An aspartate in a surface loop is the most distinctive residue of this site on the sulfur reduction protein DsrE, from Actinomycetota. The same loop carries further acidic residues and a methionine, and two valines lie nearby. The binder is a helical minibinder of 88 residues. None of the designs here has been made or assayed, so all structures and effects on binding are predictions.

Target sequence: MSETLLFCNSHGADDPERATVPFIAAATAAVSGRTAVVVCTVEAVNLGVPGVADGIEEQGMPPLGDLVRQFTDAGGEIWLCSACALKRDITGDMELVPGATIVGAARIVEALTEGRAITLA

Starting binder: HSLADDSPEELEEKLEKLKSIAENYLRNAKAFVDNAKELEAVLKGEDPKGKGKGNESRPQRIKRLVANMANYARRMAAHITGAKKILA

Co-folded model of the target and the binder:
């Protein structure tokens, strides 16, 4: 069975550097043909809203919107924690960034039994 | 395939989604207004209770309130797009 790589991210506009690092790694993994997921919690669920990532750039790093598009274009998935999304009135019936879906804890736990997870920043 | 061709069951499902979208849109609009009111007070030289963040400066507070309003506006737009797709 293929091994899924889960990259945990809890930051968005609140911390551009910490929001960007997971996507650098995840985009690299997806472009290399690996099954990769970015799991967004807390502030990172905002990255599922179209336009949000385009406003995030850490000096000396790639613009986050470009990394997100590169990642999803390569088949990467963005998982938005359902509790965190609901708290922020982000739902699956609204427009989401291509490749983004809202998932509950059960799906995340299932993925951990099938793959590997890391929090880089 | 138009809404007129949907079965009653299909229409009922779409209606539940549209109601949820409308409710979430309204919550985001209220959050936008709340932040706009706080921003107005801050710009008038006031220090509205319960909304400051730690050692946040007045310029940092203004930046945060504007960023929040931009984010709520983006969520409102995303909900409108979702509703348009259901109604198409």
């Amino acid at each position: 069975m293929s091994e899924t790589l889960l990259f945990c991210n809890s930051h968005g506009a609140d911390d551009p550097e910490r929001a960007t690092v997971p996507f650098i790694a995840a985009a690299t993994a997806a472009v290399s043909g690996r099954t990769a997921v970015v799991v967004c919690t807390v502030e990172a669920v905002n990255l599922g809203v179209p336009g949000v990532a385009d406003g995030i750039e850490e000096q000396g790093m790639p613009p986050l919107g470009d990394l997100v598009r590169q990642f999803t274009d390569a088949g990467g998935e963005i998982w938005l924690c359902s509790a965190c999304a609901l708290k922020r009135d982000i739902t699956g019936d609204m427009e989401l960034v291509p490749g983004a879906t809202i998932v509950g804890a059960a799906r995340i736990v299932e993925a951990l039994t099938e793959g590997r997870a890391i929090t880089l920043a | 395939h138009s809404l007129a061709d949907d079965s009653p069951e299909e229409l009922e499902e779409k209606l539940e989604k549209l109601k949820s979208i409308a409710e979430n849109y309204l919550r985001n609009a209220k959050a936008f207004v709340d932040n706009a009111k706080e921003l107005e007070a801050v710009l008038k030289g006031e220090d509205p209770k319960g909304k400051g963040k730690g050692n946040e400066s007045r310029p940092q507070r203004i930046k945060r309130l504007v960023a929040n309003m931009a984010n709520y506006a983006r969520r409102m737009a995303a909900h409108i797009t979702g509703a348009k797709k259901i109604l198409a």

At the outset, the binder's first helix lays Lys17 and Ile21 against target Asp93, and Asn24 and Arg27 against target Asp89, with which Arg27 forms a salt bridge. The second helix meets the target through Arg74, Arg75, Ala78, His79 and Thr81. Every mutation is in the binder, and each mutant is compared with the current lead, initially this starting design.

## Arginine at 82

Changing glycine 82 to arginine, in the second helix, sends computed binding sharply down. The glycine only grazes target Asp93, Met94 and Glu95, and the mutant has no reliable docked model. Despite the acidic surroundings, there may be no room for arginine.

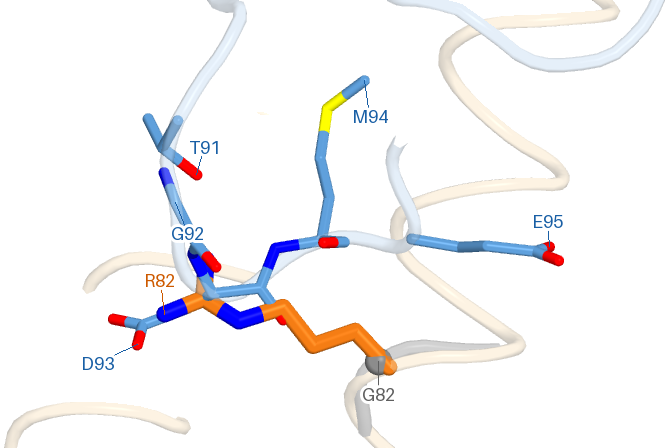
Glycine 82 to arginine, overlaid on the earlier pose near target Asp93, Met94 and Glu95, with the old side chain gray, the new one orange and target residues blue. These views use one predicted model apiece and draw its polar contacts as dashes; a bond that most other predictions lack is treated as absent in the text.

## Serine at 79

With histidine 79 to serine, the binder is predicted to bind much worse. The histidine, on the second helix, hydrogen-bonds to the backbone of target Asp89 and rests on Met94. No dependable pose emerges for serine, which is probably too short to do both.

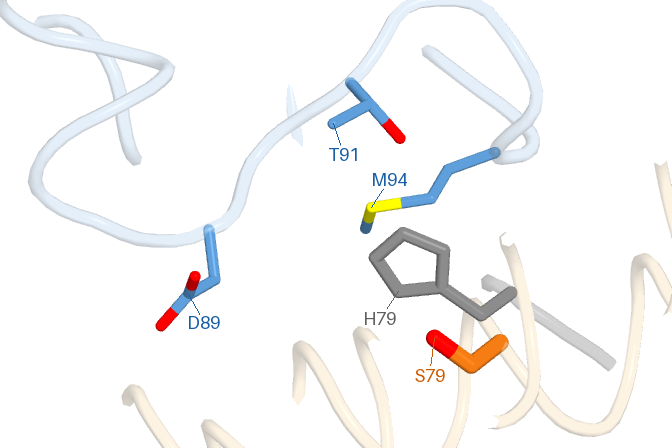
Histidine 79 to serine, with target Asp89, Thr91 and Met94.

## Glutamate at 82

Glycine 82 to glutamate lowers computed binding steeply and leaves the pose uncertain. Since both charges fare badly here, crowding against the target loop is the likelier common cause.

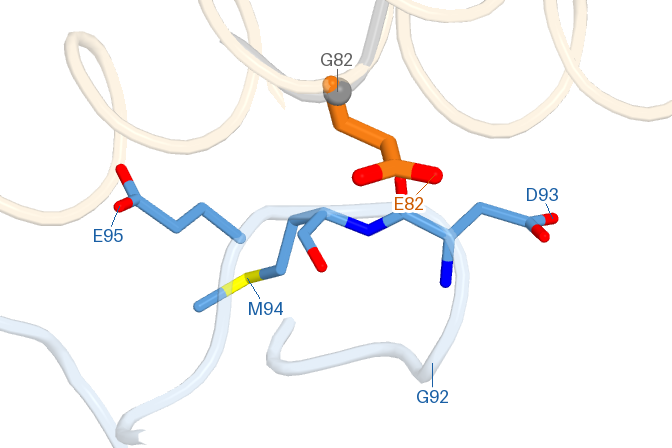
Glycine 82 to glutamate, overlaid on the earlier pose beside target Asp93, Met94 and Glu95.

## Lysine at 78

The alanine 78 to lysine mutant is predicted to bind far worse and cannot be placed with confidence. Alanine sits against target Met94 and Glu95, close enough for a backbone-to-backbone hydrogen bond with Glu95. A long side chain would plausibly prevent that approach.

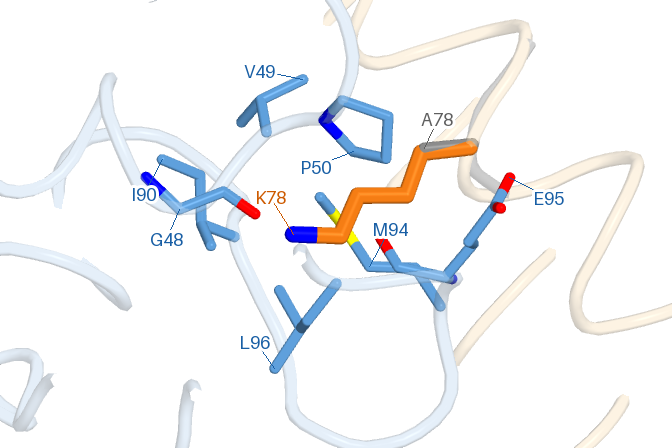
Alanine 78 to lysine, overlaid on the earlier pose among target Val49, Ile90, Met94 and Glu95.

## Aspartate at 75

Computed binding falls a long way with arginine 75 to aspartate. The arginine hydrogen-bonds to target Asn46 and the backbone of Arg88, and lies against Val49 and Arg88. Aspartate yields no trustworthy pose, suggesting that reach matters more than relieving the like charges of the two arginines.

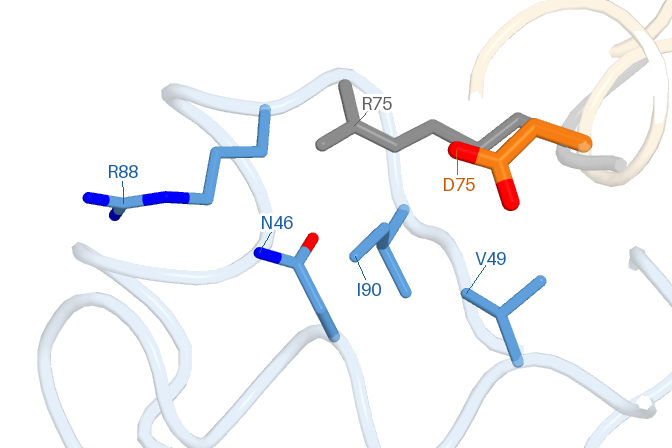
Arginine 75 to aspartate, overlaid on the earlier pose with target Asn46, Val49 and Arg88.

## Glutamate at 17

Lysine 17 to glutamate is predicted to bind much worse, with no convincing pose. The lysine touches target Asp93, so the mutation presumably turns attraction into repulsion.

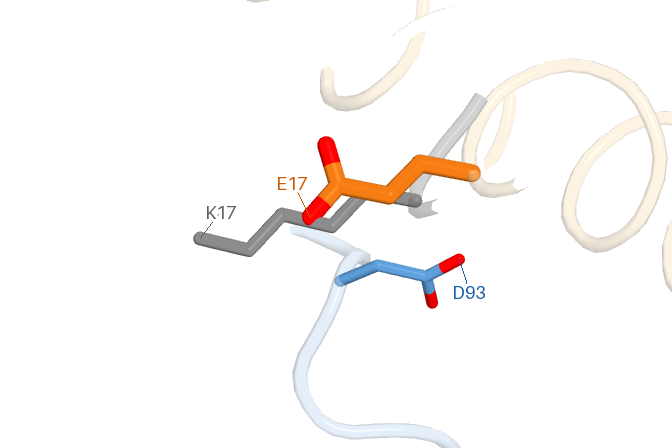
Lysine 17 to glutamate, beside target Asp93.

## Lysine at 24

For asparagine 24 to lysine, computed binding goes down. Asparagine rests on target Asp89, where a positive charge might seem welcome. The mutant's placement is unresolved, and the contacts do not explain the loss.

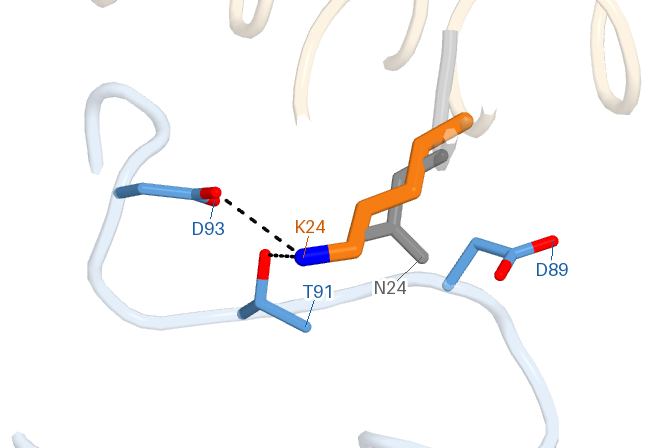
Asparagine 24 to lysine, with target Asp89, Thr91 and Asp93.

## Isoleucine at 17

Lysine 17 to isoleucine is predicted to bind worse, again without a reliable pose. A short, branched hydrocarbon is probably a poor partner for target Asp93.

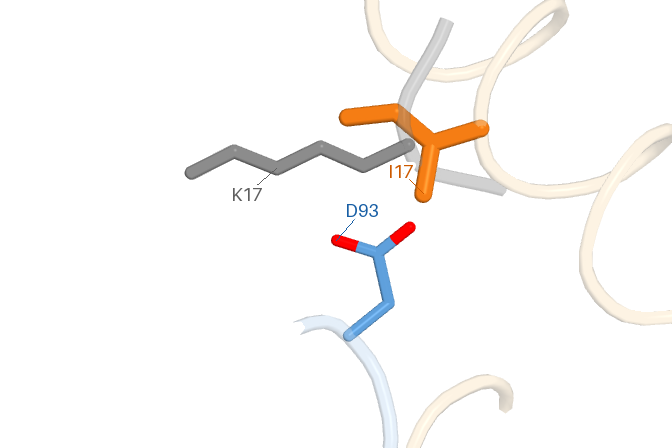
Lysine 17 to isoleucine, beside target Asp93.

## Alanine at 75

Arginine 75 to alanine brings computed binding down and leaves the docking in doubt. A methyl group cannot supply the arginine's hydrogen bonds to target Asn46 and Arg88.

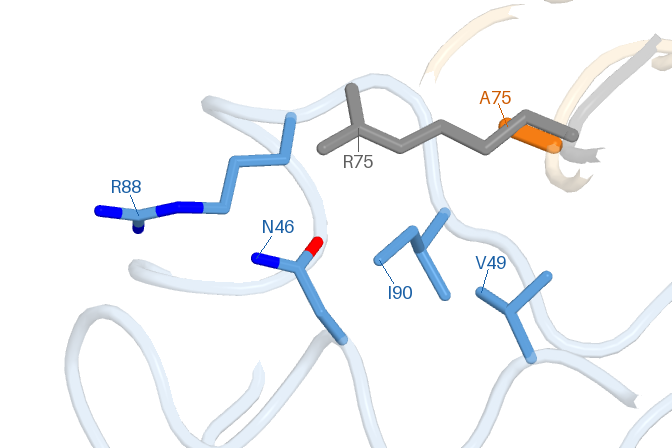
Arginine 75 to alanine, overlaid on the earlier pose with target Asn46, Val49 and Arg88.

## Glutamine at 28

Asparagine 28 to glutamine, in the first helix, is predicted to bind far better. Asparagine merely brushes target Arg88 and Asp89, whereas glutamine lies against Asp89 and hydrogen-bonds to it. One extra methylene appears to bring the amide within reach. This mutant becomes the current lead.

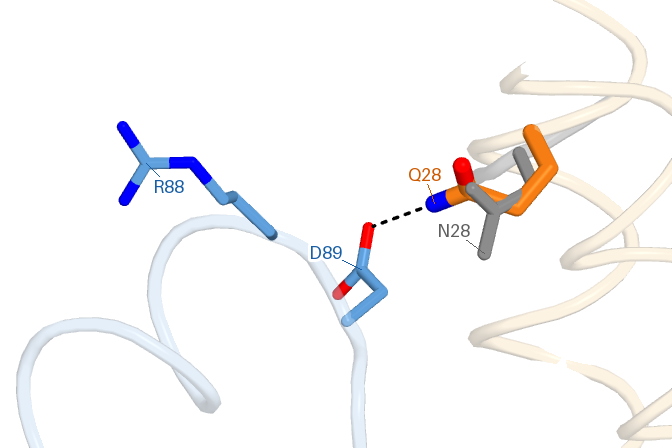
Asparagine 28 to glutamine, with target Arg88 and Asp89.

## Tryptophan at 28

With glutamine 28 to tryptophan, computed binding drops sharply and no credible pose remains. The large, rigid ring probably cannot fit where the amide meets target Asp89.

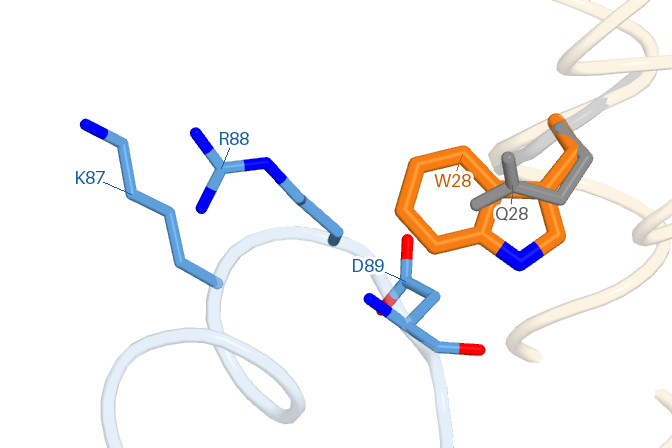
Glutamine 28 to tryptophan, overlaid on the earlier pose near target Lys87, Arg88 and Asp89.

## Tyrosine at 75

Arginine 75 to tyrosine is predicted to bind far worse and gives no settled pose. Tyrosine is large and can hydrogen-bond, but seems unable to link target Asn46 and the Arg88 backbone as flexible arginine does.

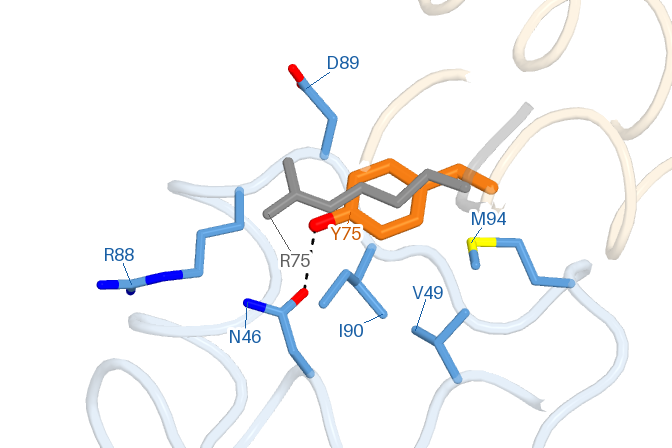
Arginine 75 to tyrosine, among target Asn46, Val49, Arg88 and Ile90.

## Glutamine at 17

Computed binding goes down for lysine 17 to glutamine. The new side chain scarcely reaches target Asp93, and binder Asn24 loses its contact with Asp89. All three replacements remove the positive charge, which suggests that it helps here.

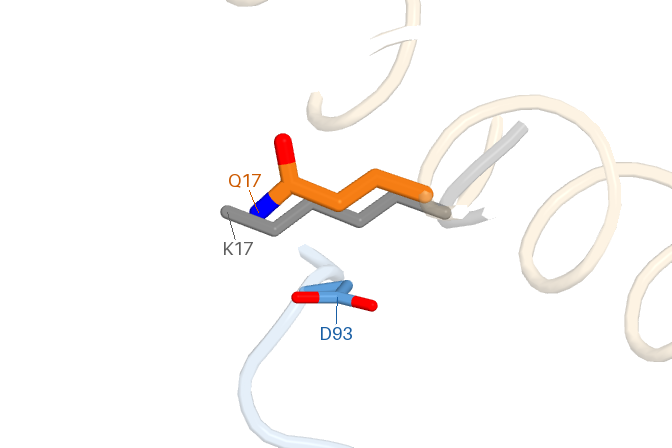
Lysine 17 to glutamine, beside target Asp93.

## Phenylalanine at 74

Arginine 74 to phenylalanine raises computed binding greatly. In the current lead, the arginine rests on target Gly51 and Val52 and hydrogen-bonds to the Gly51 backbone. Phenylalanine gives up that bond but covers both residues, and a flat, nonpolar ring likely suits them better. Binder Asn71 now touches target Asn46, while Gln28 loses its packing on Asp89 but retains the hydrogen bond. The mutation joins Gln28 in the current lead.

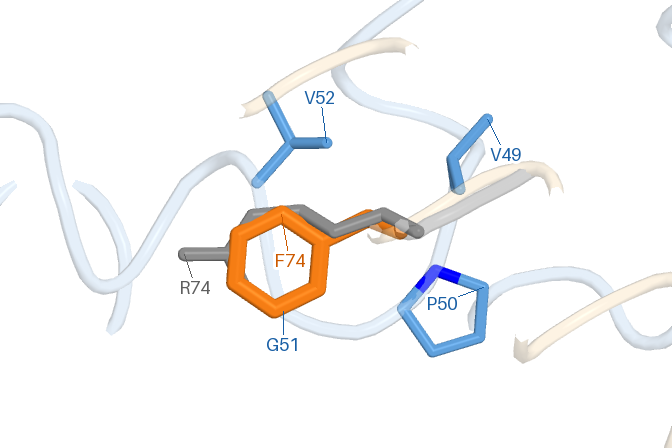
Arginine 74 to phenylalanine, with target Val49, Pro50, Gly51 and Val52.

## Isoleucine at 71

Asparagine 71 to isoleucine is predicted to bind better. Asparagine touches only target Asn46; isoleucine keeps that contact and adds Val52, apparently extending the nonpolar patch beside binder Phe74. This mutation is also carried forward.

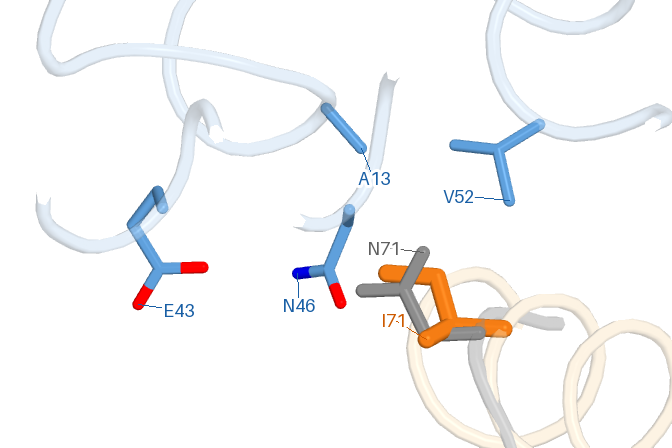
Asparagine 71 to isoleucine, with target Ala13, Glu43, Asn46 and Val52.

## Leucine at 28

Glutamine 28 to leucine takes computed binding down. Leucine lies against target Asp89 but cannot hydrogen-bond to it, the probable reason for the loss. Binder Arg75 gains contact with target Ile90, while Ile71 parts from Val52.

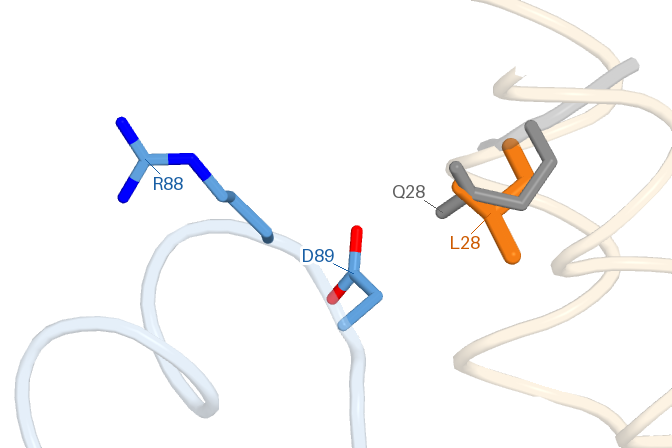
Glutamine 28 to leucine, with target Arg88 and Asp89.

## Glutamine at 75

The arginine 75 to glutamine mutant is predicted to bind worse. Glutamine preserves the hydrogen bond to target Asn46 and the contact with Val49, but no longer reaches Arg88. Binder Gln28 shifts to pack against Asp89, trading its earlier hydrogen bond for bonds to the backbone of Arg88 and Asp89, and Ile71 leaves Val52. Arginine's full span seems to matter.

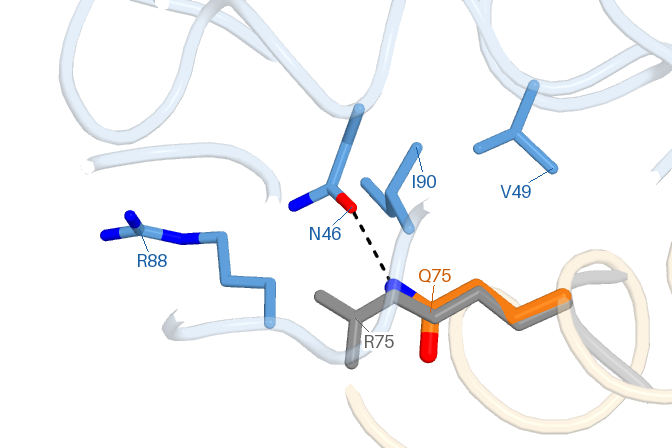
Arginine 75 to glutamine, with target Asn46, Val49, Arg88 and Ile90.

## Methionine at 78

Alanine 78 to methionine causes a large fall in computed binding. Methionine touches target Val49, Ile90 and Met94, but the packing and backbone hydrogen bond with Glu95 disappear. Binder Lys17 and Ile21 leave Asp93, and Ile71 leaves Val52. A new contact from binder Ile21 to Met94 and a salt bridge from binder Lys85 to Glu95 do not compensate. As with lysine, the added bulk probably unseats the helix.

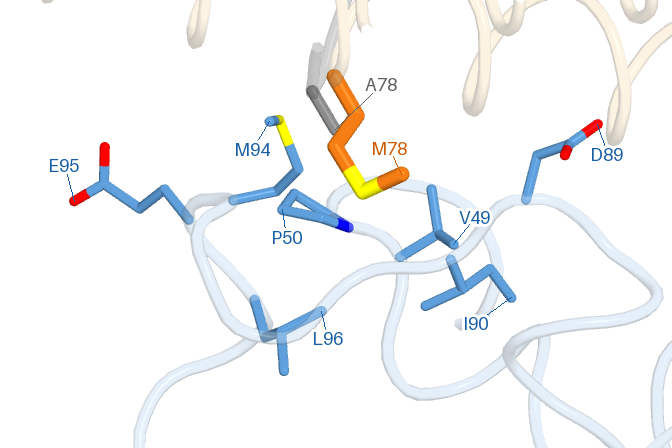
Alanine 78 to methionine, among target Val49, Ile90, Met94 and Glu95.

## The resulting design

The best design combines asparagine 28 to glutamine, arginine 74 to phenylalanine and asparagine 71 to isoleucine. It is predicted to bind far better than the starting binder, and its interface is modelled with confidence.

Final binder: HSLADDSPEELEEKLEKLKSIAENYLRQAKAFVDNAKELEAVLKGEDPKGKGKGNESRPQRIKRLVANMAIYAFRMAAHITGAKKILA

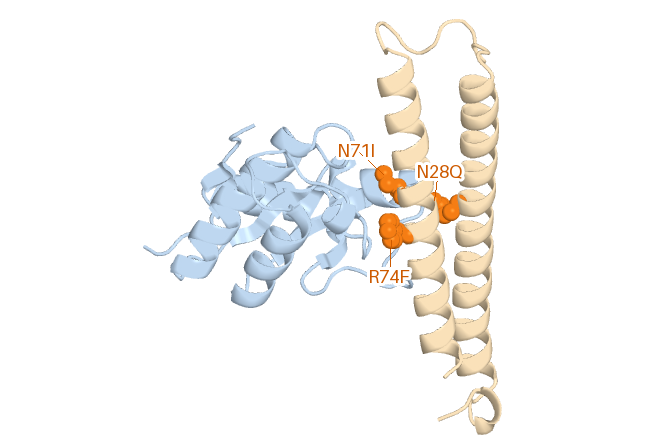
The whole final complex, with the target pale blue, the binder pale orange and the side chains that differ from the start as orange spheres.

## What the target asks of a binder

Along the acidic loop, the predictions favor polar partners of the right length: binder Gln28 and Asn24 at target Asp89, His79 at that residue's backbone, and a positive Lys17 near Asp93. Binder Arg27 salt-bridges to Asp89, Ile21 touches Asp93 and Thr81 hydrogen-bonds to Glu95, though these positions are untested.

Around target Val52 they favor nonpolar side chains, with phenylalanine at binder position 74 and isoleucine at 71. Position 75 does best with arginine, which spans target Asn46 and Arg88 despite the neighboring positive charge.

Binder positions 78 and 82 appear to need the smallest residues, alanine and glycine, so that the helix can lie close to target Met94 and Glu95. The predictions argue against bulk there, against an acid at 17 or 75, against shortening His79, and against replacing the amide at 28 with a hydrophobic group. Adding lysine or arginine simply because the loop is acidic is not favored at 24, 78 or 82.